# Side-chain changes in a minibinder for a DUF3108 protein

Our target is a DUF3108 domain-containing protein from Flavobacteriaceae.

Target sequence: MKKILNIFTLILIFNIGKSFGQDTIRLKGHLRETFLLESFELYPDKTFKWTNEYDLSWSEYGEYKIEKNKLTFDFYIWMWKPTSMSIKDSISKVPKKLSTRIFEIDEKRIYPITEKGKRVIKMKDPYYRRKWSWLFGNKYEYKIMADKKL

Starting minibinder: NELEMTEEELQAYEMLRFFQHYLAGGDFHSKDYPKKAPFFPKTSRKNILKELRAAKKIMQKYNERVQKALEKQ

In silico complex, binder last:
């Protein structure tokens, strides 16, 4: 069976927890096109958990802020396993930020942007293995889907 | 500071983030990602995975150090 699995749509459709996750907002990255699976959990105290699930999973933690249609993630903690300490307390002990990611919000579509505000462009077929990539273009705007409006 | 990444650990962290983006088709607007990364030959795919495993080992040691420091405070 060679269906392109649209896990992103399935996750959104089967997310019965919209009402039960009122204080947590979940963002899911696109799996099908690139085998990239990343997710964010946005907590009411303005902390977040980011999870990478490609090849070997790990999590990163930090703080986020929303300014109009701009969502910023400041990453502070890289963690293979969670500690017993809260994210907020852990961040207070970390001397400096690891990295920052910036997103533009368009409804439930969350687009990573560069520091200059340009949307991140990815390749559909990064190894040029499909002939159609040469004929029909090989670029797309990467997006992440939120389970509810920010 | 035990919670700060050494230069080697920072390079490993950046390598993991770079490979995630590389496998996801590159970022044509970012200076941190080479424009030709998706064009690498097949043999470099094995080398990329080897580099990823090495970076993971470095980051596992970093994680153990940070976890101990956070739990002891």
């Amino acid at each position: 069976m060679k269906k392109i699995l649209n896990i992103f749509t399935l996750i959104l459709i089967f997310n019965i927890g919209k009402s039960f996750g009122q204080d947590t907002i979940r963002l899911k990255g696109h799996l099908r096109e690139t085998f990239l699976l990343e997710s964010f959990e946005l907590y009411p105290d303005k902390t977040f958990k980011w999870t990478n699930e490609y090849d070997l999973s790990w999590s990163e933690y930090g703080e986020y802020k929303i300014e109009k249609n701009k969502l910023t993630f400041d990453f502070y903690i890289w963690m293979w396993k969670p500690t017993s300490m809260s994210i907020k307390d852990s961040i207070s002990k970390v001397p400096k930020k690891l990295s920052t990611r910036i997103f533009e919000i368009d409804e439930k579509r969350i687009y990573p942007i560069t520091e200059k505000g340009k949307r991140v462009i990815k390749m559909k077929d990064p190894y040029y293995r499909r002939k159609w990539s040469w004929l029909f273009g090989n670029k797309y705007e990467y997006k992440i889907m939120a389970d509810k409006k920010l | 500071n035990e919670l700060e990444m050494t230069e080697e650990e920072l390079q490993a962290y950046e390598m993991l983030r770079f490979f995630q983006h590389y496998l996801a088709g590159g970022d044509f607007h970012s200076k941190d990602y080479p424009k030709k990364a998706p064009f690498f030959p097949k043999t470099s795919r094995k080398n990329i995975l080897k580099e990823l495993r090495a970076a993971k080992k470095i980051m596992q040691k970093y994680n153990e150090r940070v976890q101990k420091a956070l739990e002891k405070q």

Every structure here, and every verdict on whether a change strengthens, weakens or maintains binding, is computed rather than measured.

1. Our first candidate carries p.Gln20Val in the binder's first helix and p.Asn63Ser in its second. It comes out ahead in the prediction and becomes the template, the design we build on. Val20 gives up a hydrogen bond to target Asn52 but stays against target Trp50, a natural neighbour for a nonpolar group. Ser63 hydrogen-bonds to the target backbone at Trp78, where asparagine used Trp80. Either change could be responsible.

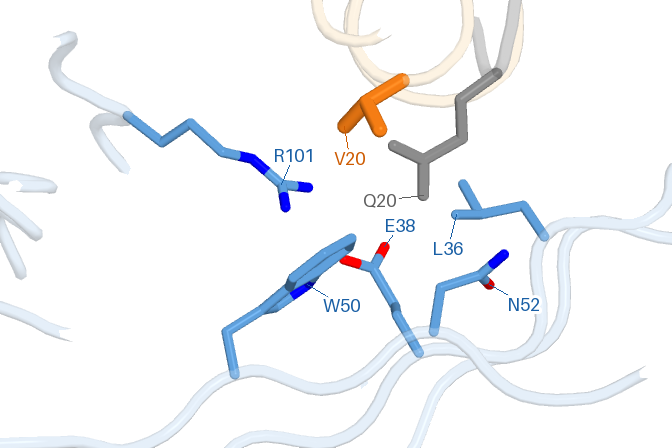
Here is p.Gln20Val, with the old side chain gray, the new one orange, and target residues including Trp50 and Asn52 blue. The close-ups each come from a single predicted structure, whose polar contacts are dashed; a bond that most other predictions lack is treated as absent in the text.

2. Next come p.Leu10Arg and p.Leu49Met, one in each helix. The prediction puts them ahead, so both join the template. Leu10 had no lasting contact, whereas the longer, polar Arg10 hydrogen-bonds to the backbone of target Leu98. Met49 rests on target Phe35, as leucine did. The new bond is a plausible cause, though we never see it alone.

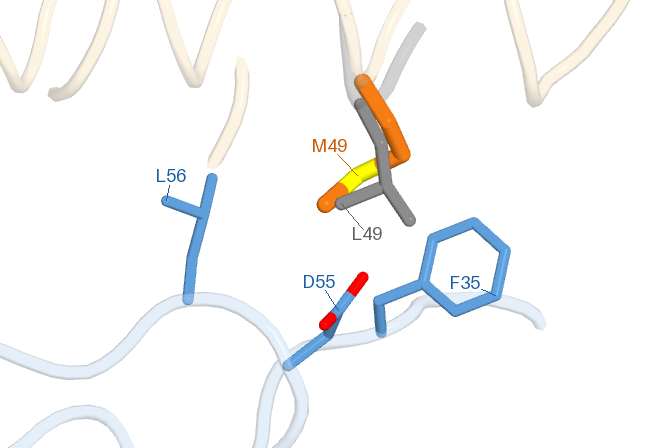
This is p.Leu49Met beside target Phe35, Asp55 and Leu56.

3. With p.Tyr22Thr in the first helix and p.Gln60Glu in the second, the candidate comes out level, and the template stands. Threonine loses tyrosine's packing and backbone hydrogen bond at target Pro126. Glu60 keeps target Trp78 but leaves Trp80. Those lost contacts appear dispensable.

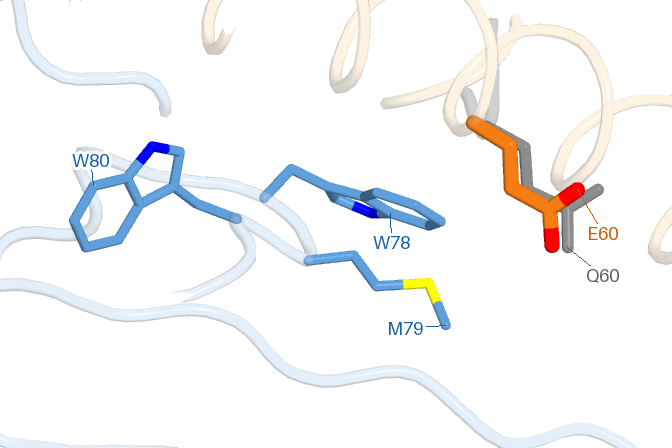
We see p.Gln60Glu with target Trp78, Met79 and Trp80.

4. Now take p.Gly26Met in the connecting loop and p.Arg45Glu in the second helix. Predicted binding is about the same, and neither is kept. Methionine, like glycine, only grazes target Ile121 and Lys122. Reversing the charge at binder position 45 removes a contact with target Phe35, at no evident cost.

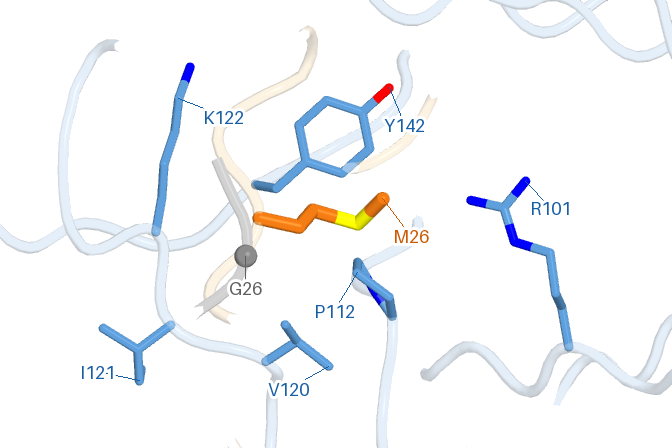
The change p.Gly26Met appears near target Val120, Ile121 and Lys122.

5. On its own, p.Gln60Met ties with the template, which stays. This second-helix residue still touches target Trp78 and trades Trp80 for Met79. The position seems to tolerate polar, acidic and nonpolar side chains alike.

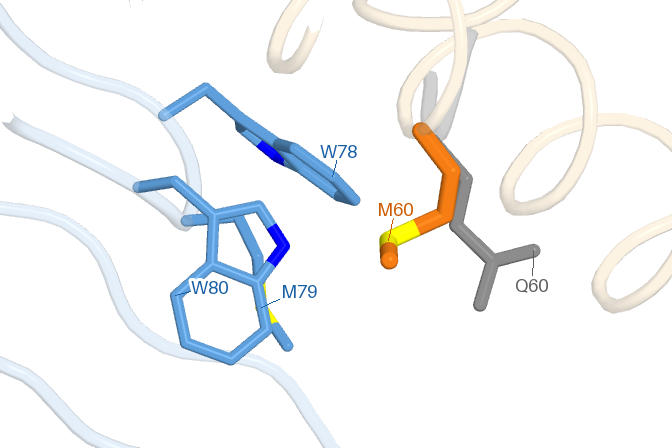
Target Trp78, Met79 and Trp80 accompany p.Gln60Met.

6. Pairing p.Tyr13Ser in the first helix with p.Lys56Ile in the second leaves the candidate behind in the prediction, so we drop both. Tyr13 hydrogen-bonded to target Glu60 and Ser99 and lay against Trp78 and Leu98; little serine hardly reaches Trp78. Ile56 retains target Leu56 and swaps Trp78 for Trp58, but cannot make lysine's bond to the Ser57 backbone. The binder also shifts, perhaps because an anchor is gone.

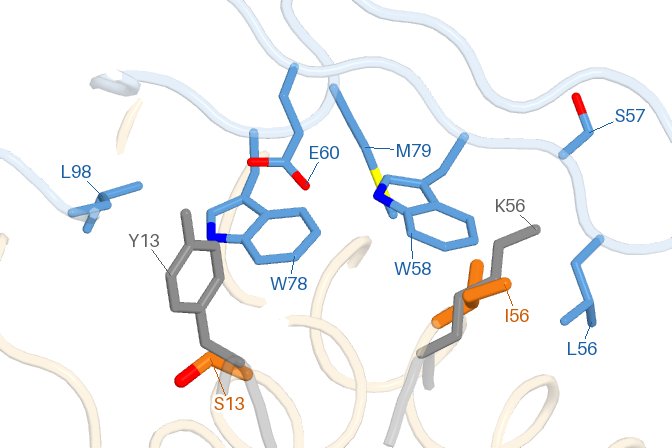
Both p.Tyr13Ser and p.Lys56Ile are drawn with target Ser57, Glu60, Trp78 and Leu98.

7. What about p.Leu23Phe in the first helix and p.Met59Leu in the second? They finish even with the template and are set aside. Phe23 keeps target Thr34 and Tyr127 and adds Pro126, while Leu59 takes methionine's place on target Trp78. These nonpolar exchanges largely preserve the local packing.

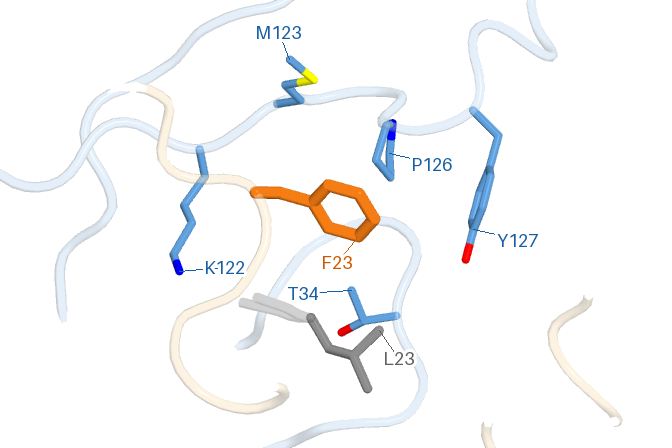
With the old binder laid onto the new pose, p.Leu23Phe is shown by target Thr34, Pro126 and Tyr127.

8. The second-helix neighbours p.Ser63Pro and p.Glu64Lys come out far behind, and the template holds. Proline touches target Trp78, Met79 and Trp80 but loses serine's hydrogen bond to the Trp78 backbone. Lacking an amide hydrogen, it may also disturb its own helix. Glu64 only brushed target Trp80, and Lys64 finds no regular partner. Proline is the likelier culprit, but that is an inference.

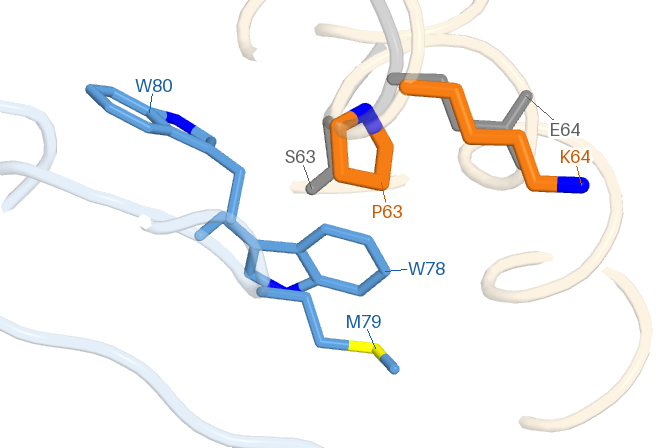
Here p.Ser63Pro and p.Glu64Lys sit by target Trp78, Met79 and Trp80.

9. Back in the first helix, p.Leu23Lys comes out ahead in the prediction and enters the template. Leucine lay against target Thr34 and Tyr127. Lysine instead leans on target Leu37 and hydrogen-bonds to Asn52 and the backbones of Leu37 and Glu53. This lone change earns the credit, probably because its flexible chain delivers an amino group to a cluster of hydrogen-bond acceptors.

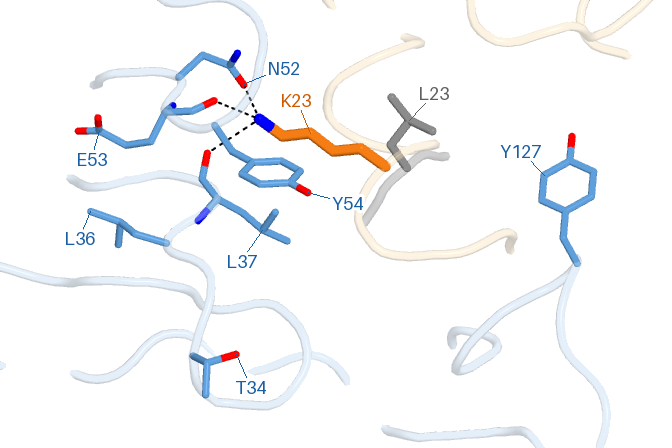
We see p.Leu23Lys among target Thr34, Leu37, Asn52, Glu53 and Tyr127.

10. In the loop, p.Asp27Pro leaves the prediction essentially unchanged and is not adopted. Aspartate skimmed target Val120, Ile121 and Lys122, while proline settles on Met123. The added packing brings no clear benefit.

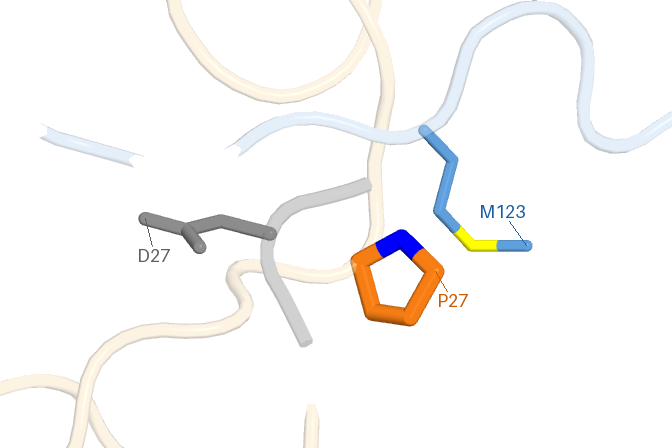
Target Met123 is shown with p.Asp27Pro, the old binder overlaid on the new pose.

11. Combining p.Arg17Gln in the first helix with p.His29Pro in the loop gives a draw, so the template remains. Arg17 formed a salt bridge with target Glu60 but sat near the positive target Arg101. Neutral glutamine hydrogen-bonds to Glu60 without that repulsion, so the effects may cancel. Binder position 29 has no persistent contact either way.

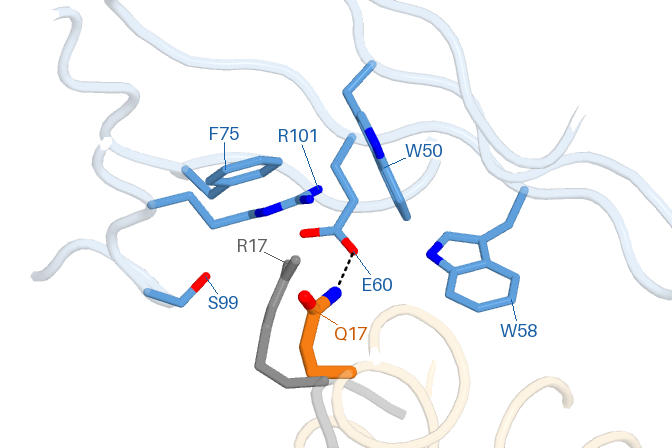
This view shows p.Arg17Gln with target Glu60, Ser99 and Arg101.

12. Here p.His21Asn, in the first helix, accompanies p.Asp27Pro. The candidate runs level, and we keep neither. Asn21 preserves a backbone hydrogen bond to target Lys122 and adds a side-chain bond, while Pro27, like aspartate, scarcely meets the target. Binder Asp32 loses target Thr114, possibly offsetting any gain.

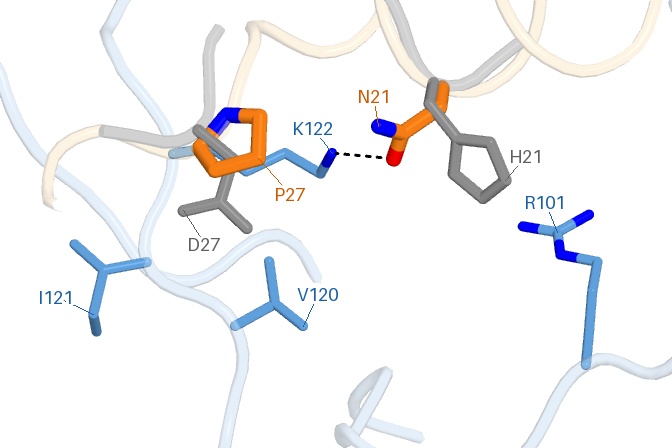
Both p.His21Asn and p.Asp27Pro appear with target Val120, Ile121 and Lys122.

13. For p.Lys23His with p.Ser63Trp, one in each helix, the prediction falls far behind, and both are discarded. Histidine abandons lysine's bonds to target Leu37, Asn52 and Glu53 for contacts with Lys122 and Pro126. Trp63 still bonds to the target backbone at Trp78 and adds packing on Ile77, but loses the bond to Met79. The binder moves on the target; lost bonds, added bulk or both may be to blame.

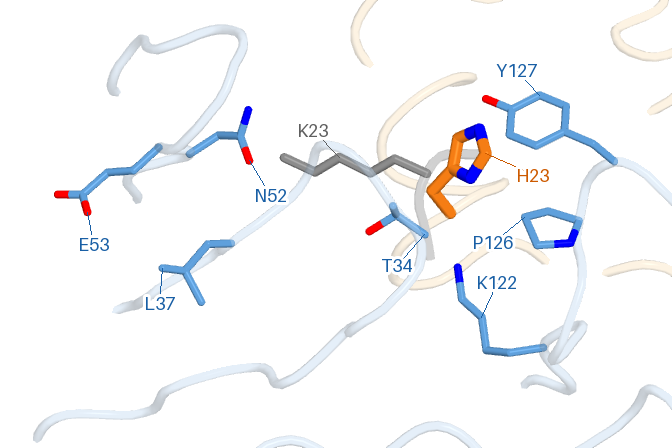
Here is p.Lys23His with target Leu37, Asn52, Glu53, Lys122 and Pro126.

14. A single first-helix change, p.Tyr13Lys, lands behind the template, so tyrosine stays. Lysine keeps only target Trp78, losing Glu60, Leu98 and Ser99. The binder repositions, and its Arg10 lets go of the target backbone. As serine also suggested, this site seems to favor a broad ring tipped with a hydroxyl.

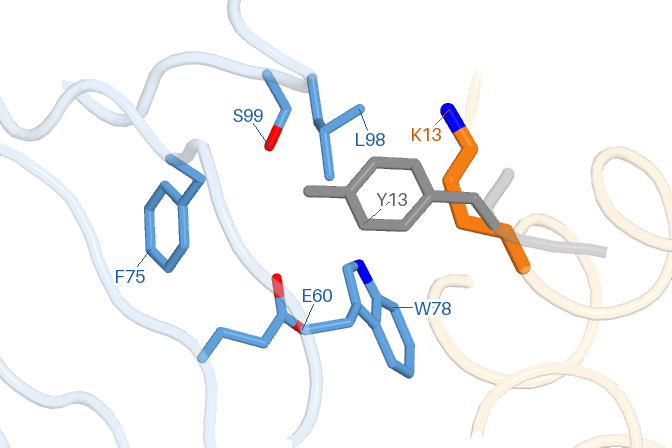
Target Glu60, Trp78, Leu98 and Ser99 are drawn around p.Tyr13Lys.

15. In the second helix, p.Met49Asn and p.Leu52Asn come out behind and are not retained. Asn49 loses most of methionine's contact with target Asp55, while position 52 remains marginal against target Leu56. Farther off, binder Val20 leaves target Trp50, and binder Lys23 leaves target Leu37. Asparagine is polar and a poor helix former, so the pair may unsettle the binder's fold.

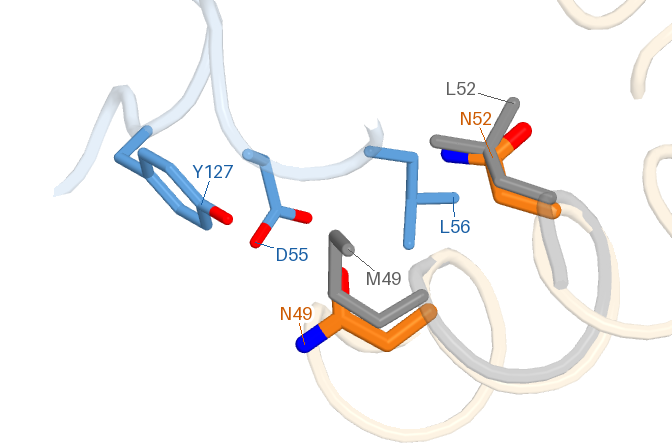
We see p.Met49Asn and p.Leu52Asn with target Asp55, Leu56 and Tyr127.

16. Along the same helix, p.Lys56Gln and p.Leu70Lys put the candidate far behind in the prediction, leaving the template intact. Gln56 keeps the bond to the target's Ser57 backbone and contact with Trp78, but exchanges Leu56 for Trp80. Lys70 stays on target Ser90 yet loses Lys93, plausibly through like-charge repulsion. Binder Lys23 also loses target Leu37. We cannot divide the blame between the changes.

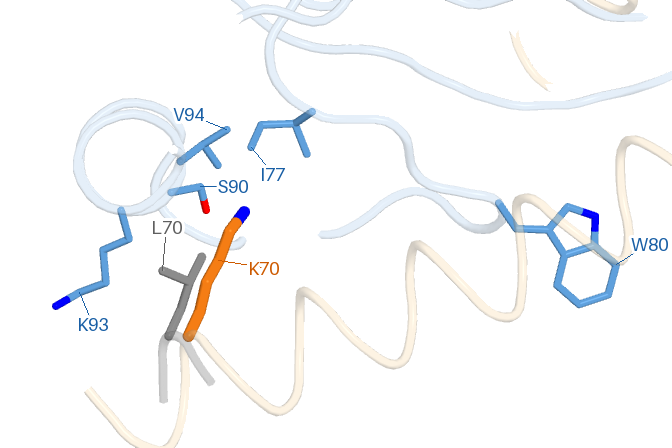
This is p.Leu70Lys near target Ser90, Lys93 and Val94.

The best design is therefore candidate 9, carrying p.Leu10Arg, p.Gln20Val, p.Leu23Lys, p.Leu49Met and p.Asn63Ser. It comes out far ahead of the start in the prediction, with a confidently modelled interface.

Final sequence: NELEMTEEERQAYEMLRFFVHYKAGGDFHSKDYPKKAPFFPKTSRKNIMKELRAAKKIMQKYSERVQKALEKQ

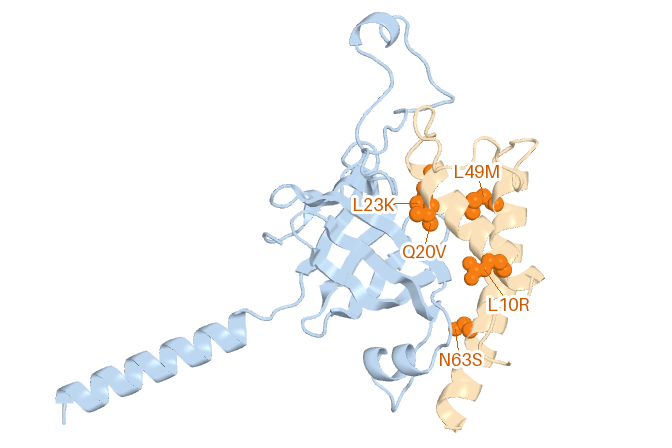
The whole final complex shows the target in pale blue, the binder in pale orange, and side chains that differ from the start as orange spheres.

So what does this target want? On the binder's first helix, the predictions most clearly favor tyrosine at 13, for packing and hydrogen bonds around target Glu60 and Ser99, and lysine at 23, reaching target Leu37, Asn52 and Glu53. Nonpolar binder residues Leu16 and Val20 cover the target's tryptophans, and binder Arg10 reaches its backbone.

On the second helix, where the evidence comes mostly from paired changes, the predictions favor a small hydrogen-bonding residue at 63 beside target Trp78, lysine at 56, and nonpolar side chains at 49, 52 and 70. Binder positions 17, 22 and 60 and the tested loop sites look permissive. The predictions argue against giving up binder Tyr13 or Lys23 and, less certainly, against proline or great bulk at 63, asparagines at 49 and 52, and a positive charge at 70 beside target Lys93.